A surface that mixes exposed hydrocarbon with polar side chains and backbone groups poses a double problem: a binder must cover the first while compensating the others for any water it displaces. The DUF4388 domain-containing protein of an unclassified Planctomycetota organism presents such a site, here to a nanobody. All structures and binding effects described are computed, and however plausible, none has been measured.

Target sequence: MPTLTRTAPALALDTEALYDLLMTAQTADKVTLLFRDGRILTGALLFNHFKGTGRLINVEEESSLDFAIGELRDVKL

Starting nanobody: QLQLVESGGGLVQAGGSMRLSCAASRNIGGLNMGWHRQAPGKQRELVAKILLLLTRYADSVKGRFTISRDNTKNTVYLQMNSLKVEDTAVYYCAAGDSETYKYYWGQGTQVTVSS

In silico complex, binder last:
Amino acid sequence: MPTLTRTAPALALDTEALYDLLMTAQTADKVTLLFRDGRILTGALLFNHFKGTGRLINVEEESSLDFAIGELRDVKL
Amino acid sequence: QLQLVESGGGLVQAGGSMRLSCAASRNIGGLNMGWHRQAPGKQRELVAKILLLLTRYADSVKGRFTISRDNTKNTVYLQMNSLKVEDTAVYYCAAGDSETYKYYWGQGTQVTVSS
């Protein structure tokens, strides 16, 4: 499978950095998750550090998305 | 299942203080607890959140409001000082459970600040 269609590699934080950001980000009103597949999503964060999984919640639209930490490239507050 | 019941709201003059309480039906240790508010015609907004030792406040209330909790009483508090007319809203307690990914809301308590 050729991979040379990417124009530039995206910088991804290592897992320990993502973990630390996710633990702290749970108190933010909104957190932006940058996914390795290019999705960029914003909402309130619940994170289970034992499982390495979380849920991003859009309270206004009553919708949510579950994710695993390995799917993320970066976390922005 | 988690039930949240707010109390302590009412009428207060601008410049005054008020403390809200949120009693939970079970242990709140480890839960992401918070206060939100909704003024007439506005969207609900976060006021304060507490998780373990971490706290965060909306910019509009920093320095005036303090969130705290007493895990032995399963209760979260919001101390509101130097109240302004723009703080008038229904205040809601919220809890997020990172093990079940459920988010719970109380019924709200009215806070009215008169000038």
């Amino acid at each position: 499978m050729p991979t040379l269609t990417r124009t530039a590699p995206a910088l991804a934080l290592d897992t320990e950095a993502l973990y630390d950001l996710l633990m702290t980000a749970q108190t933010a009103d909104k957190v932006t998750l940058l996914f390795r597949d290019g999705r960029i999503l914003t909402g309130a964060l619940l994170f289970n550090h034992f499982k390495g999984t979380g849920r991003l919640i859009n309270v206004e639209e009553e919708s949510s998305l579950d994710f695993a930490i390995g799917e993320l490239r970066d976390v922005k507050l | 299942q988690l039930q949240l019941v707010e109390s302590g709201g009412g009428l207060v003059q601008a410049g005054g203080s008020m403390r809200l309480s949120c009693a939970a039906s079970r242990n709140i240790g480890g839960l992401n607890m918070g206060w939100h508010r909704q003024a007439p015609g506005k969207q609900r907004e976060l006021v304060a959140k507490i998780l373990l030792l971490l706290t965060r406040y909306a910019d509009s209330v920093k320095g005036r409001f303090t969130i705290s909790r007493d895990n032995t009483k399963n209760t979260v508090y919001l101390q509101m000082n130097s109240l302004k007319v723009e703080d008038t809203a229904v205040y809601y307690c919220a809890a997020g459970d990172s093990e079940t990914y459920k988010y719970y809301w109380g019924q709200g308590t009215q806070v009215t600040v008169s000038s």

Numbering runs sequentially along each chain and follows no antibody scheme. Substitutions are always in the binder, and each variant is compared with its parent, the best design so far.

Introduced together, Asn32 to Tyr, Leu54 to Trp and Glu99 to Gln are predicted to impair binding severely. In the parent, Asn32 of CDR1 hydrogen-bonds to the backbone of target Gln26, while the other two only graze the target. Tyrosine may be too large to keep that bond, but the variant has no reliable bound structure to single out a cause.

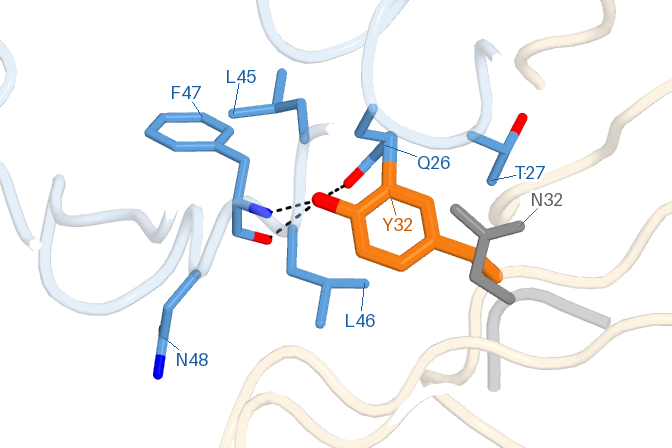
Asn32 to Tyr near target Gln26 and Leu46, with the old side chain gray, the new one orange and target residues blue. Each close-up shows one of several predicted models, with close polar atoms joined by dashes; only those that persist from model to model count as bonds in the text.

The variant with Gly96 to Phe and Ser98 to Phe, both in CDR3, is modelled as a much worse binder. Ser98 normally hydrogen-bonds to target Gln26 and the backbone of target Phe47. No convincing complex emerges, perhaps because the hydroxyl is gone or two rings crowd the loop.

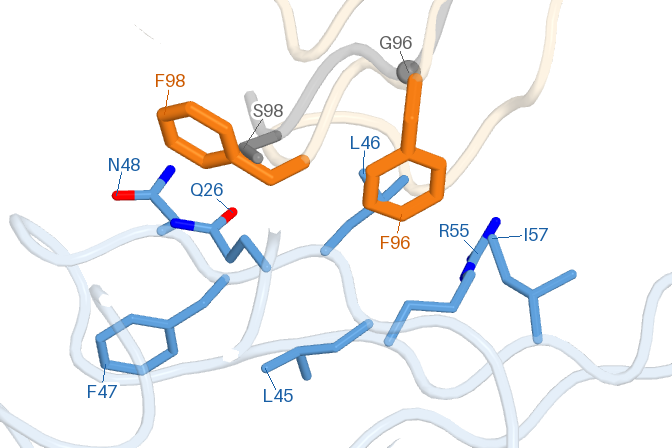
Ser98 to Phe and Gly96 to Phe, overlaid on the parent's pose near target Gln26, Leu46 and Phe47.

With Lys49 to Ser and Asp97 to Ala, the nanobody should bind far less tightly. Lys49 of CDR2 rests against target Thr27, and Asp97 brushes target Leu46. Serine may be too short to replace lysine, although the variant's placement is uncertain.

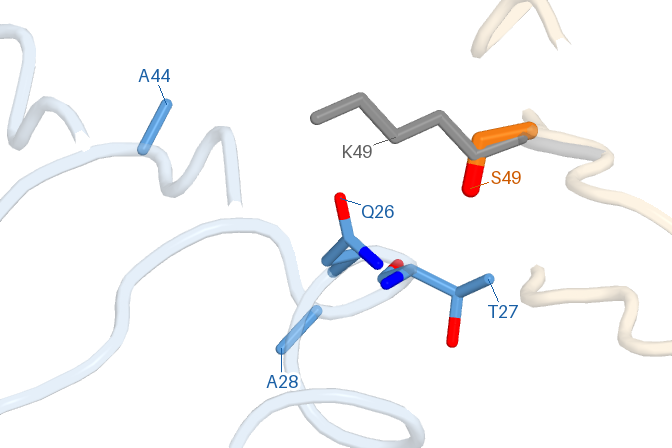
Lys49 to Ser, overlaid on the parent's pose near target Gln26, Thr27 and Ala28.

Tyr101 to Phe is predicted to improve binding greatly. This CDR3 tyrosine lies against target Leu46, Asn48, Gly54 and Arg55, and hydrogen-bonds to the target's Thr53 side chain and Thr53 and Gly54 backbone. Phenylalanine gives up those bonds, but retains the packing, extends it to target Thr53 and keeps a main-chain bond to target Arg55. A buried hydroxyl must repay the cost of leaving water, and this one plausibly does not. The variant becomes the parent.

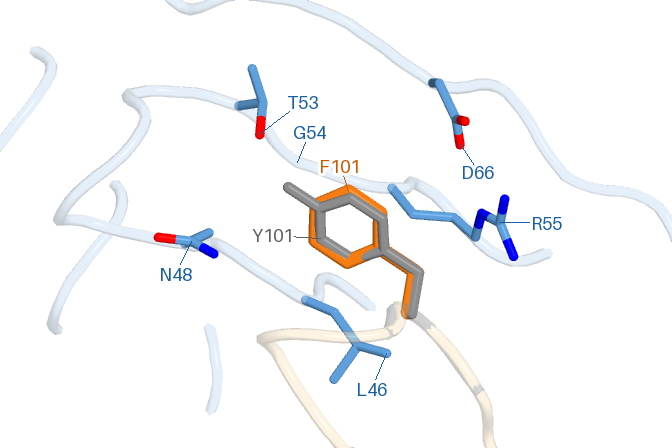
Tyr101 to Phe among target Leu46, Asn48, Thr53, Gly54 and Arg55.

Should the binder carry Arg56 to Ser, Ser98 to Glu and Phe101 to Pro, its predicted affinity falls steeply, and no dependable pose remains. At stake are the bonds from Arg56 to target Thr24 and Thr27, those of Ser98, and the packing of Phe101. Proline also lacks the amide hydrogen that the bond to target Arg55 may require.

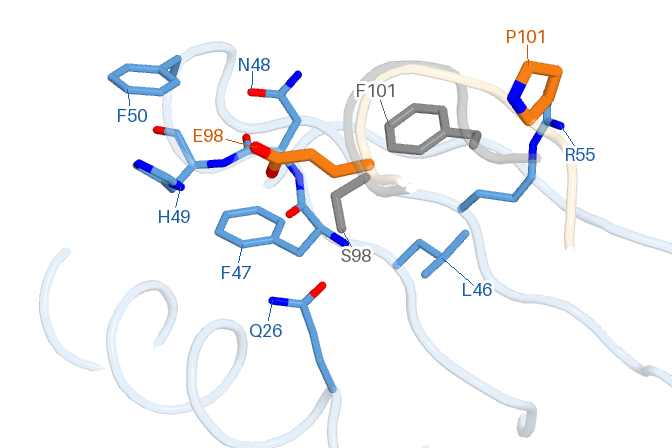
Phe101 to Pro and Ser98 to Glu, overlaid on the parent's pose near target Gln26, Phe47 and Arg55.

Tyr103 to Phe brings a large predicted loss of affinity. This CDR3 tyrosine covers target Leu46 and Ile57, whereas phenylalanine scarcely reaches Ile57. The hydroxyl that is dispensable at position 101 thus seems to matter here, though the contacts do not show why.

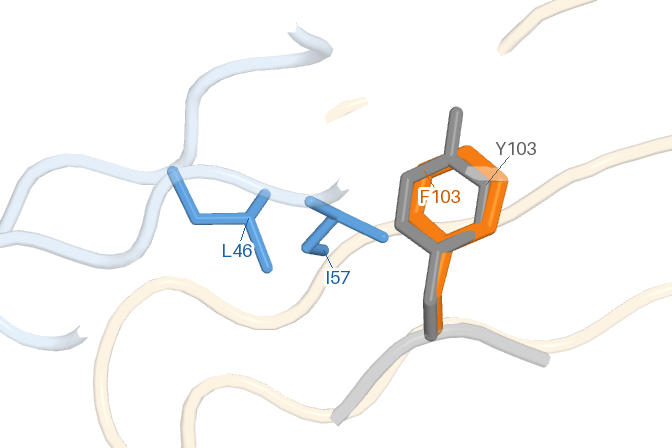
Tyr103 to Phe beside target Leu46 and Ile57.

When introduced together, Gly96 to Trp, Asp97 to Val and Ser98 to Asn are expected to weaken binding sharply. The parent's first two residues skim target Leu46, next to the hydrogen-bonding Ser98. Added bulk may displace this stretch, but the variant cannot be placed with confidence.

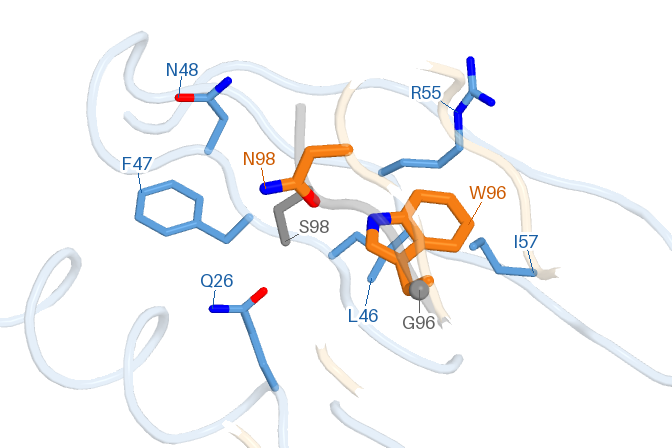
Ser98 to Asn and Gly96 to Trp, overlaid on the parent's pose near target Gln26, Leu46 and Phe47.

The variant combining Leu53 to Ile, Arg56 to Asn and Lys102 to Gly is modelled as a better binder and becomes the parent. In CDR2, Asn56 keeps arginine's packing against target Thr27 and the bond to its backbone, but loses the bonds to its side chain and to the target's Thr24 backbone. Position 53 still has no steady contact, and position 102 still grazes target Leu46. The contacts do not explain the gain, and no single substitution can be credited.

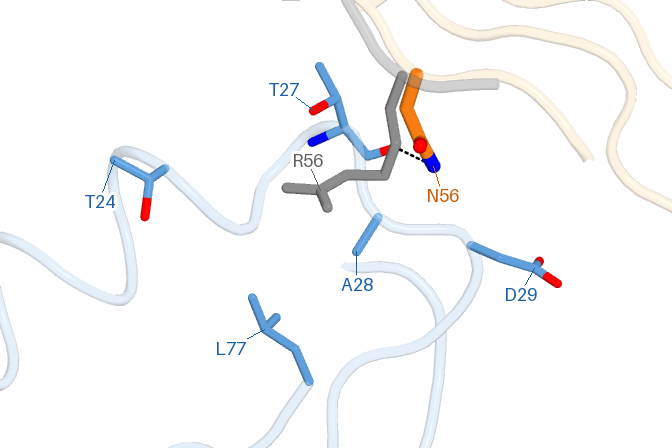
Arg56 to Asn near target Thr24, Thr27 and Ala28.

With Leu51 to Thr and Tyr103 to Met, binding is expected to be much weaker. Leu51 of CDR2 leans on target Gln26, whereas threonine only brushes target Thr27; methionine still meets target Ile57. Binder Lys49 gains a bond to the target's Gln26 backbone as binder Asn32 loses one, and binder Leu54 settles on target Thr27. These adjustments apparently fail to compensate.

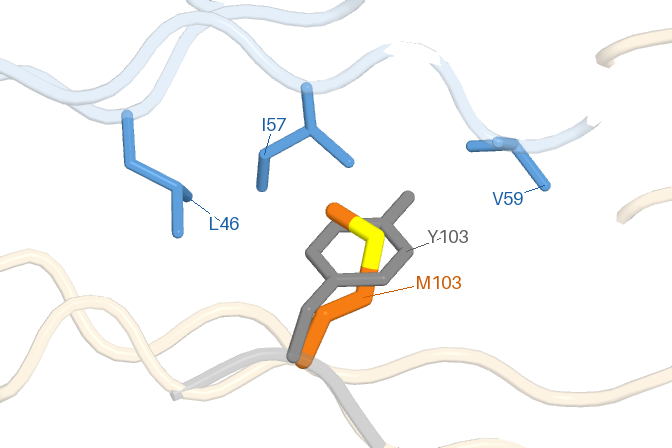
Tyr103 to Met near target Leu46, Ile57 and Val59.

Leu51 to Trp, Gly96 to Asp and Phe101 to Met are together predicted to impair binding heavily, leaving no trustworthy pose. Possible causes include crowding at target Gln26, a charge beside nonpolar target Leu46, and loss of the flat ring at position 101.

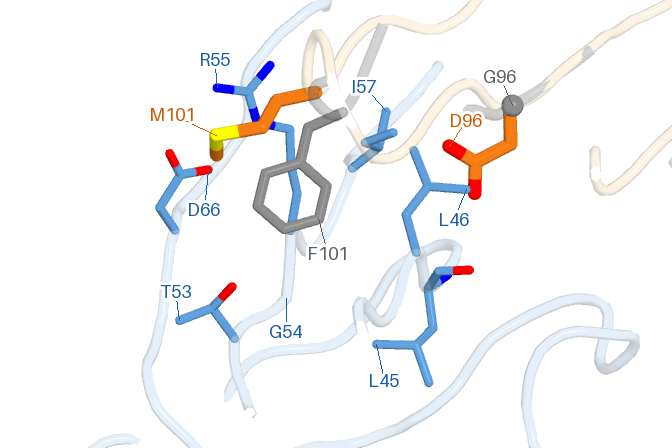
Phe101 to Met and Gly96 to Asp, overlaid on the parent's pose near target Leu46, Gly54 and Arg55.

If the binder carries Gly96 to Ala and Glu99 to Asp, its computed affinity drops sharply. Alanine makes fuller contact with target Leu46 than glycine does, and Asp99 stays peripheral, near target Asn48 and Lys51. However, binder Ser98 loses its bond to target Gln26, suggesting that even small changes can shift this loop.

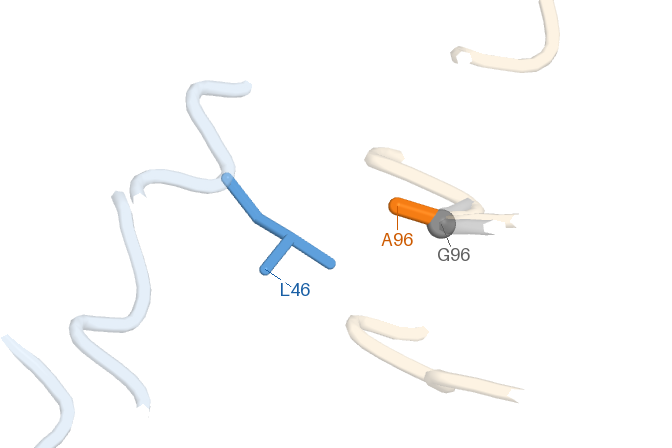
Gly96 to Ala beside target Leu46.

Asp97 to Met, Glu99 to Thr and Phe101 to Trp give a large predicted loss, with no well-defined complex. Of the three parent residues, only Phe101 engages the target closely. The larger indole may not fit its site, although the other substitutions could contribute.

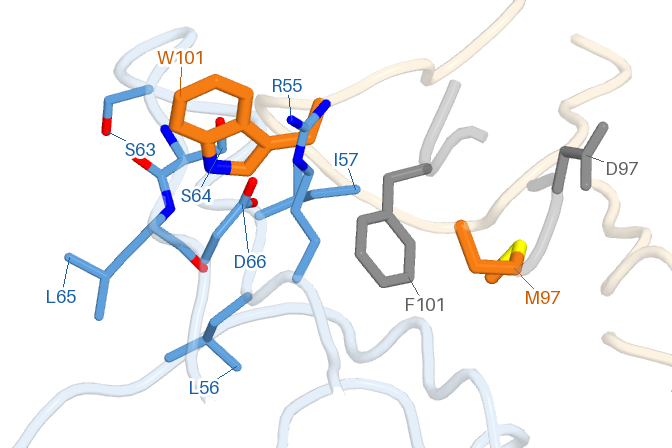
Phe101 to Trp and Asp97 to Met, overlaid on the parent's pose near target Arg55, Ile57 and Asp66.

Introduced alone, Asn56 to Leu is predicted to impair binding greatly. Leucine gives up the bond to the target's Thr27 backbone and lies against target Ala28 and Asp29. Binder Lys49 and Leu54 gain contacts with target Gln26 and Thr27, respectively, but binder Ser98 loses its bonds to target Gln26 and Phe47. Arginine and asparagine can both donate side-chain hydrogen bonds, so a donor here may keep the wider interface aligned.

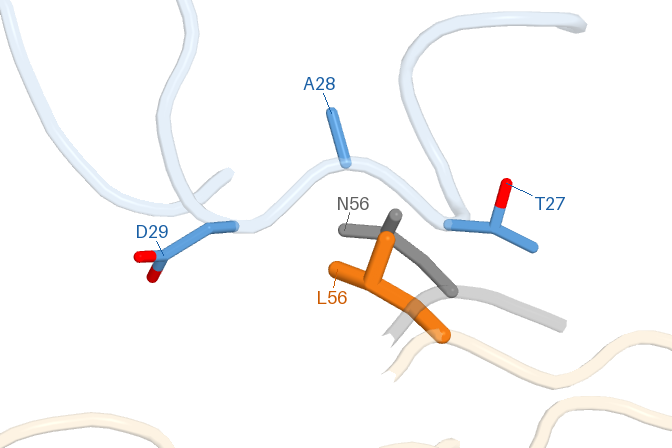
Asn56 to Leu near target Thr27, Ala28 and Asp29.

The variant with Leu52 to Asn and Leu54 to Gly is computed to be a better binder and becomes the parent. Position 52 has no steady contact before or after, and position 54 remains marginal. Around them, binder Leu51 and Ile53 close onto target Thr27, and binder Lys49 replaces Asn32 in bonding to the target's Gln26 backbone. The pair may act by letting CDR2 sit closer to the helix.

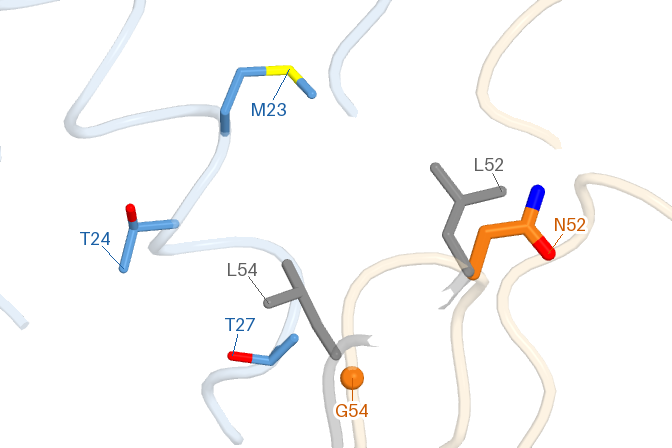
Leu54 to Gly and Leu52 to Asn, with target Met23, Thr24 and Thr27.

With Ile53 to Gln, Asp97 to Leu and Tyr103 to Met, the nanobody is expected to bind far less tightly. The parent's Ile53 now covers target Gln26 and Thr27, and its Tyr103 covers target Ile57. Both patches may suffer, but there is no reliable structure to confirm it.

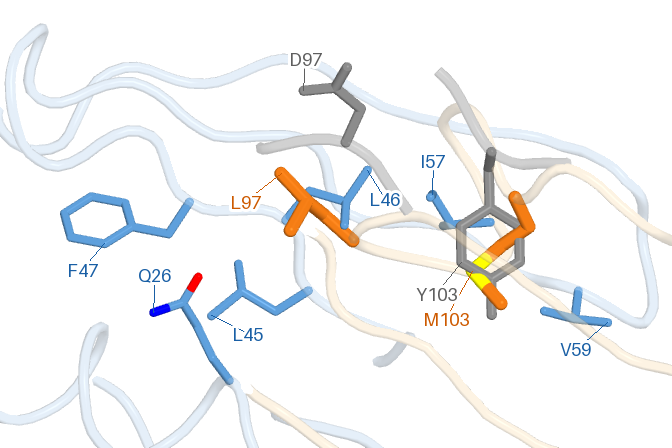
Asp97 to Leu and Tyr103 to Met, overlaid on the parent's pose near target Leu46, Ile57 and Val59.

Tyr103 to Lys is predicted to weaken binding severely, and no credible pose is found. Replacing a ring with a flexible, charged chain probably suits the hydrocarbon of target Ile57 poorly.

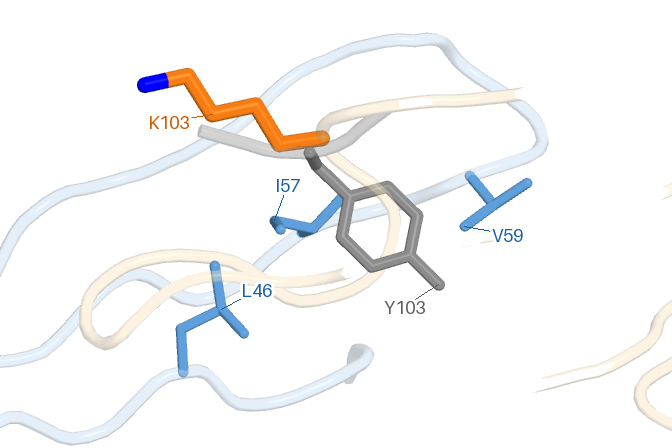
Tyr103 to Lys, overlaid on the parent's pose near target Leu46, Ile57 and Val59.

Should the binder carry Asn32 to Tyr, Gly54 to Ser and Tyr103 to Asn, its modelled affinity falls steeply and its placement becomes uncertain. In the parent, Asn32 rests on target Leu46, Gly54 grazes target Thr27 and Tyr103 covers target Ile57. Loss of Tyr103 could suffice, but its effect is not isolated here.

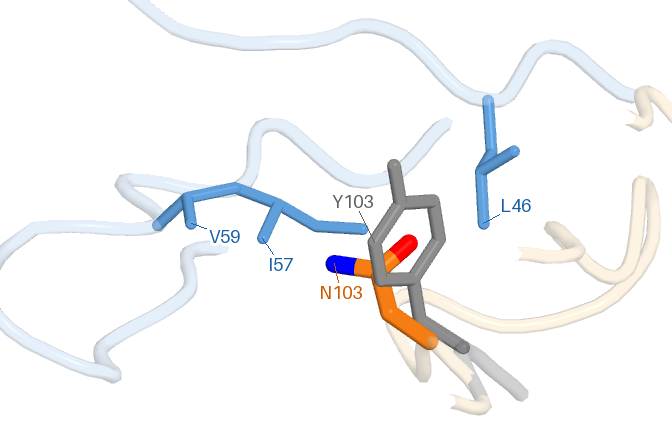
Tyr103 to Asn, overlaid on the parent's pose near target Leu46, Ile57 and Val59.

The best design overall carries Leu52 to Asn, Leu53 to Ile, Leu54 to Gly, Arg56 to Asn, Tyr101 to Phe and Lys102 to Gly. It is predicted to bind far better than the starting nanobody, through a confidently modelled interface.

Final sequence: QLQLVESGGGLVQAGGSMRLSCAASRNIGGLNMGWHRQAPGKQRELVAKILNIGTNYADSVKGRFTISRDNTKNTVYLQMNSLKVEDTAVYYCAAGDSETFGYYWGQGTQVTVSS

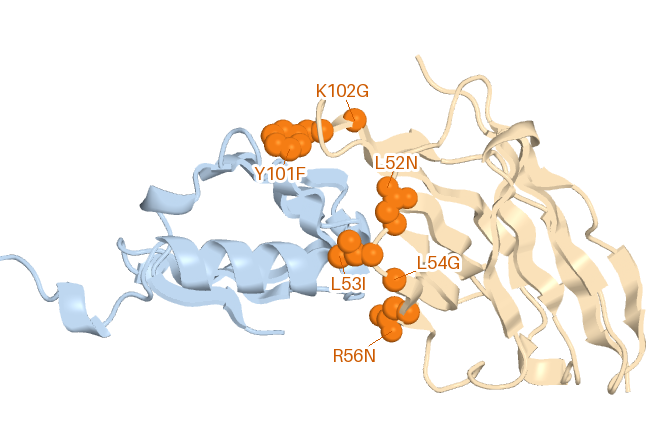
The final complex, with the target pale blue, the binder pale orange and side chains that differ from the start as orange spheres.

Against the target's strands, the predictions favor a binder with phenylalanine at 101, lying over target Leu46, Asn48 and Thr53 to Arg55, and tyrosine at 103, on target Ile57. Binder Ser98 supplies a small polar partner for the target's Phe47 backbone. Binder Asn32 adds packing on target Leu46, while the untested framework residues Trp105 and Leu46 meet target Val59 and Asp29, respectively.

Around target Gln26 and Thr27, the predictions favor aliphatic packing from binder Leu51 and Ile53, with Lys49 and a donor such as Asn56 bonding to the target's backbone. Asn52 and Gly54 are favored as a pair in that binder loop. The clearest things to avoid are tyrosine at 101, phenylalanine or lysine at 103, and leucine at 56. Added bulk at 32, 96 or 98, and proline, methionine or tryptophan at 101, also look unfavorable, though only on the evidence of combined substitutions.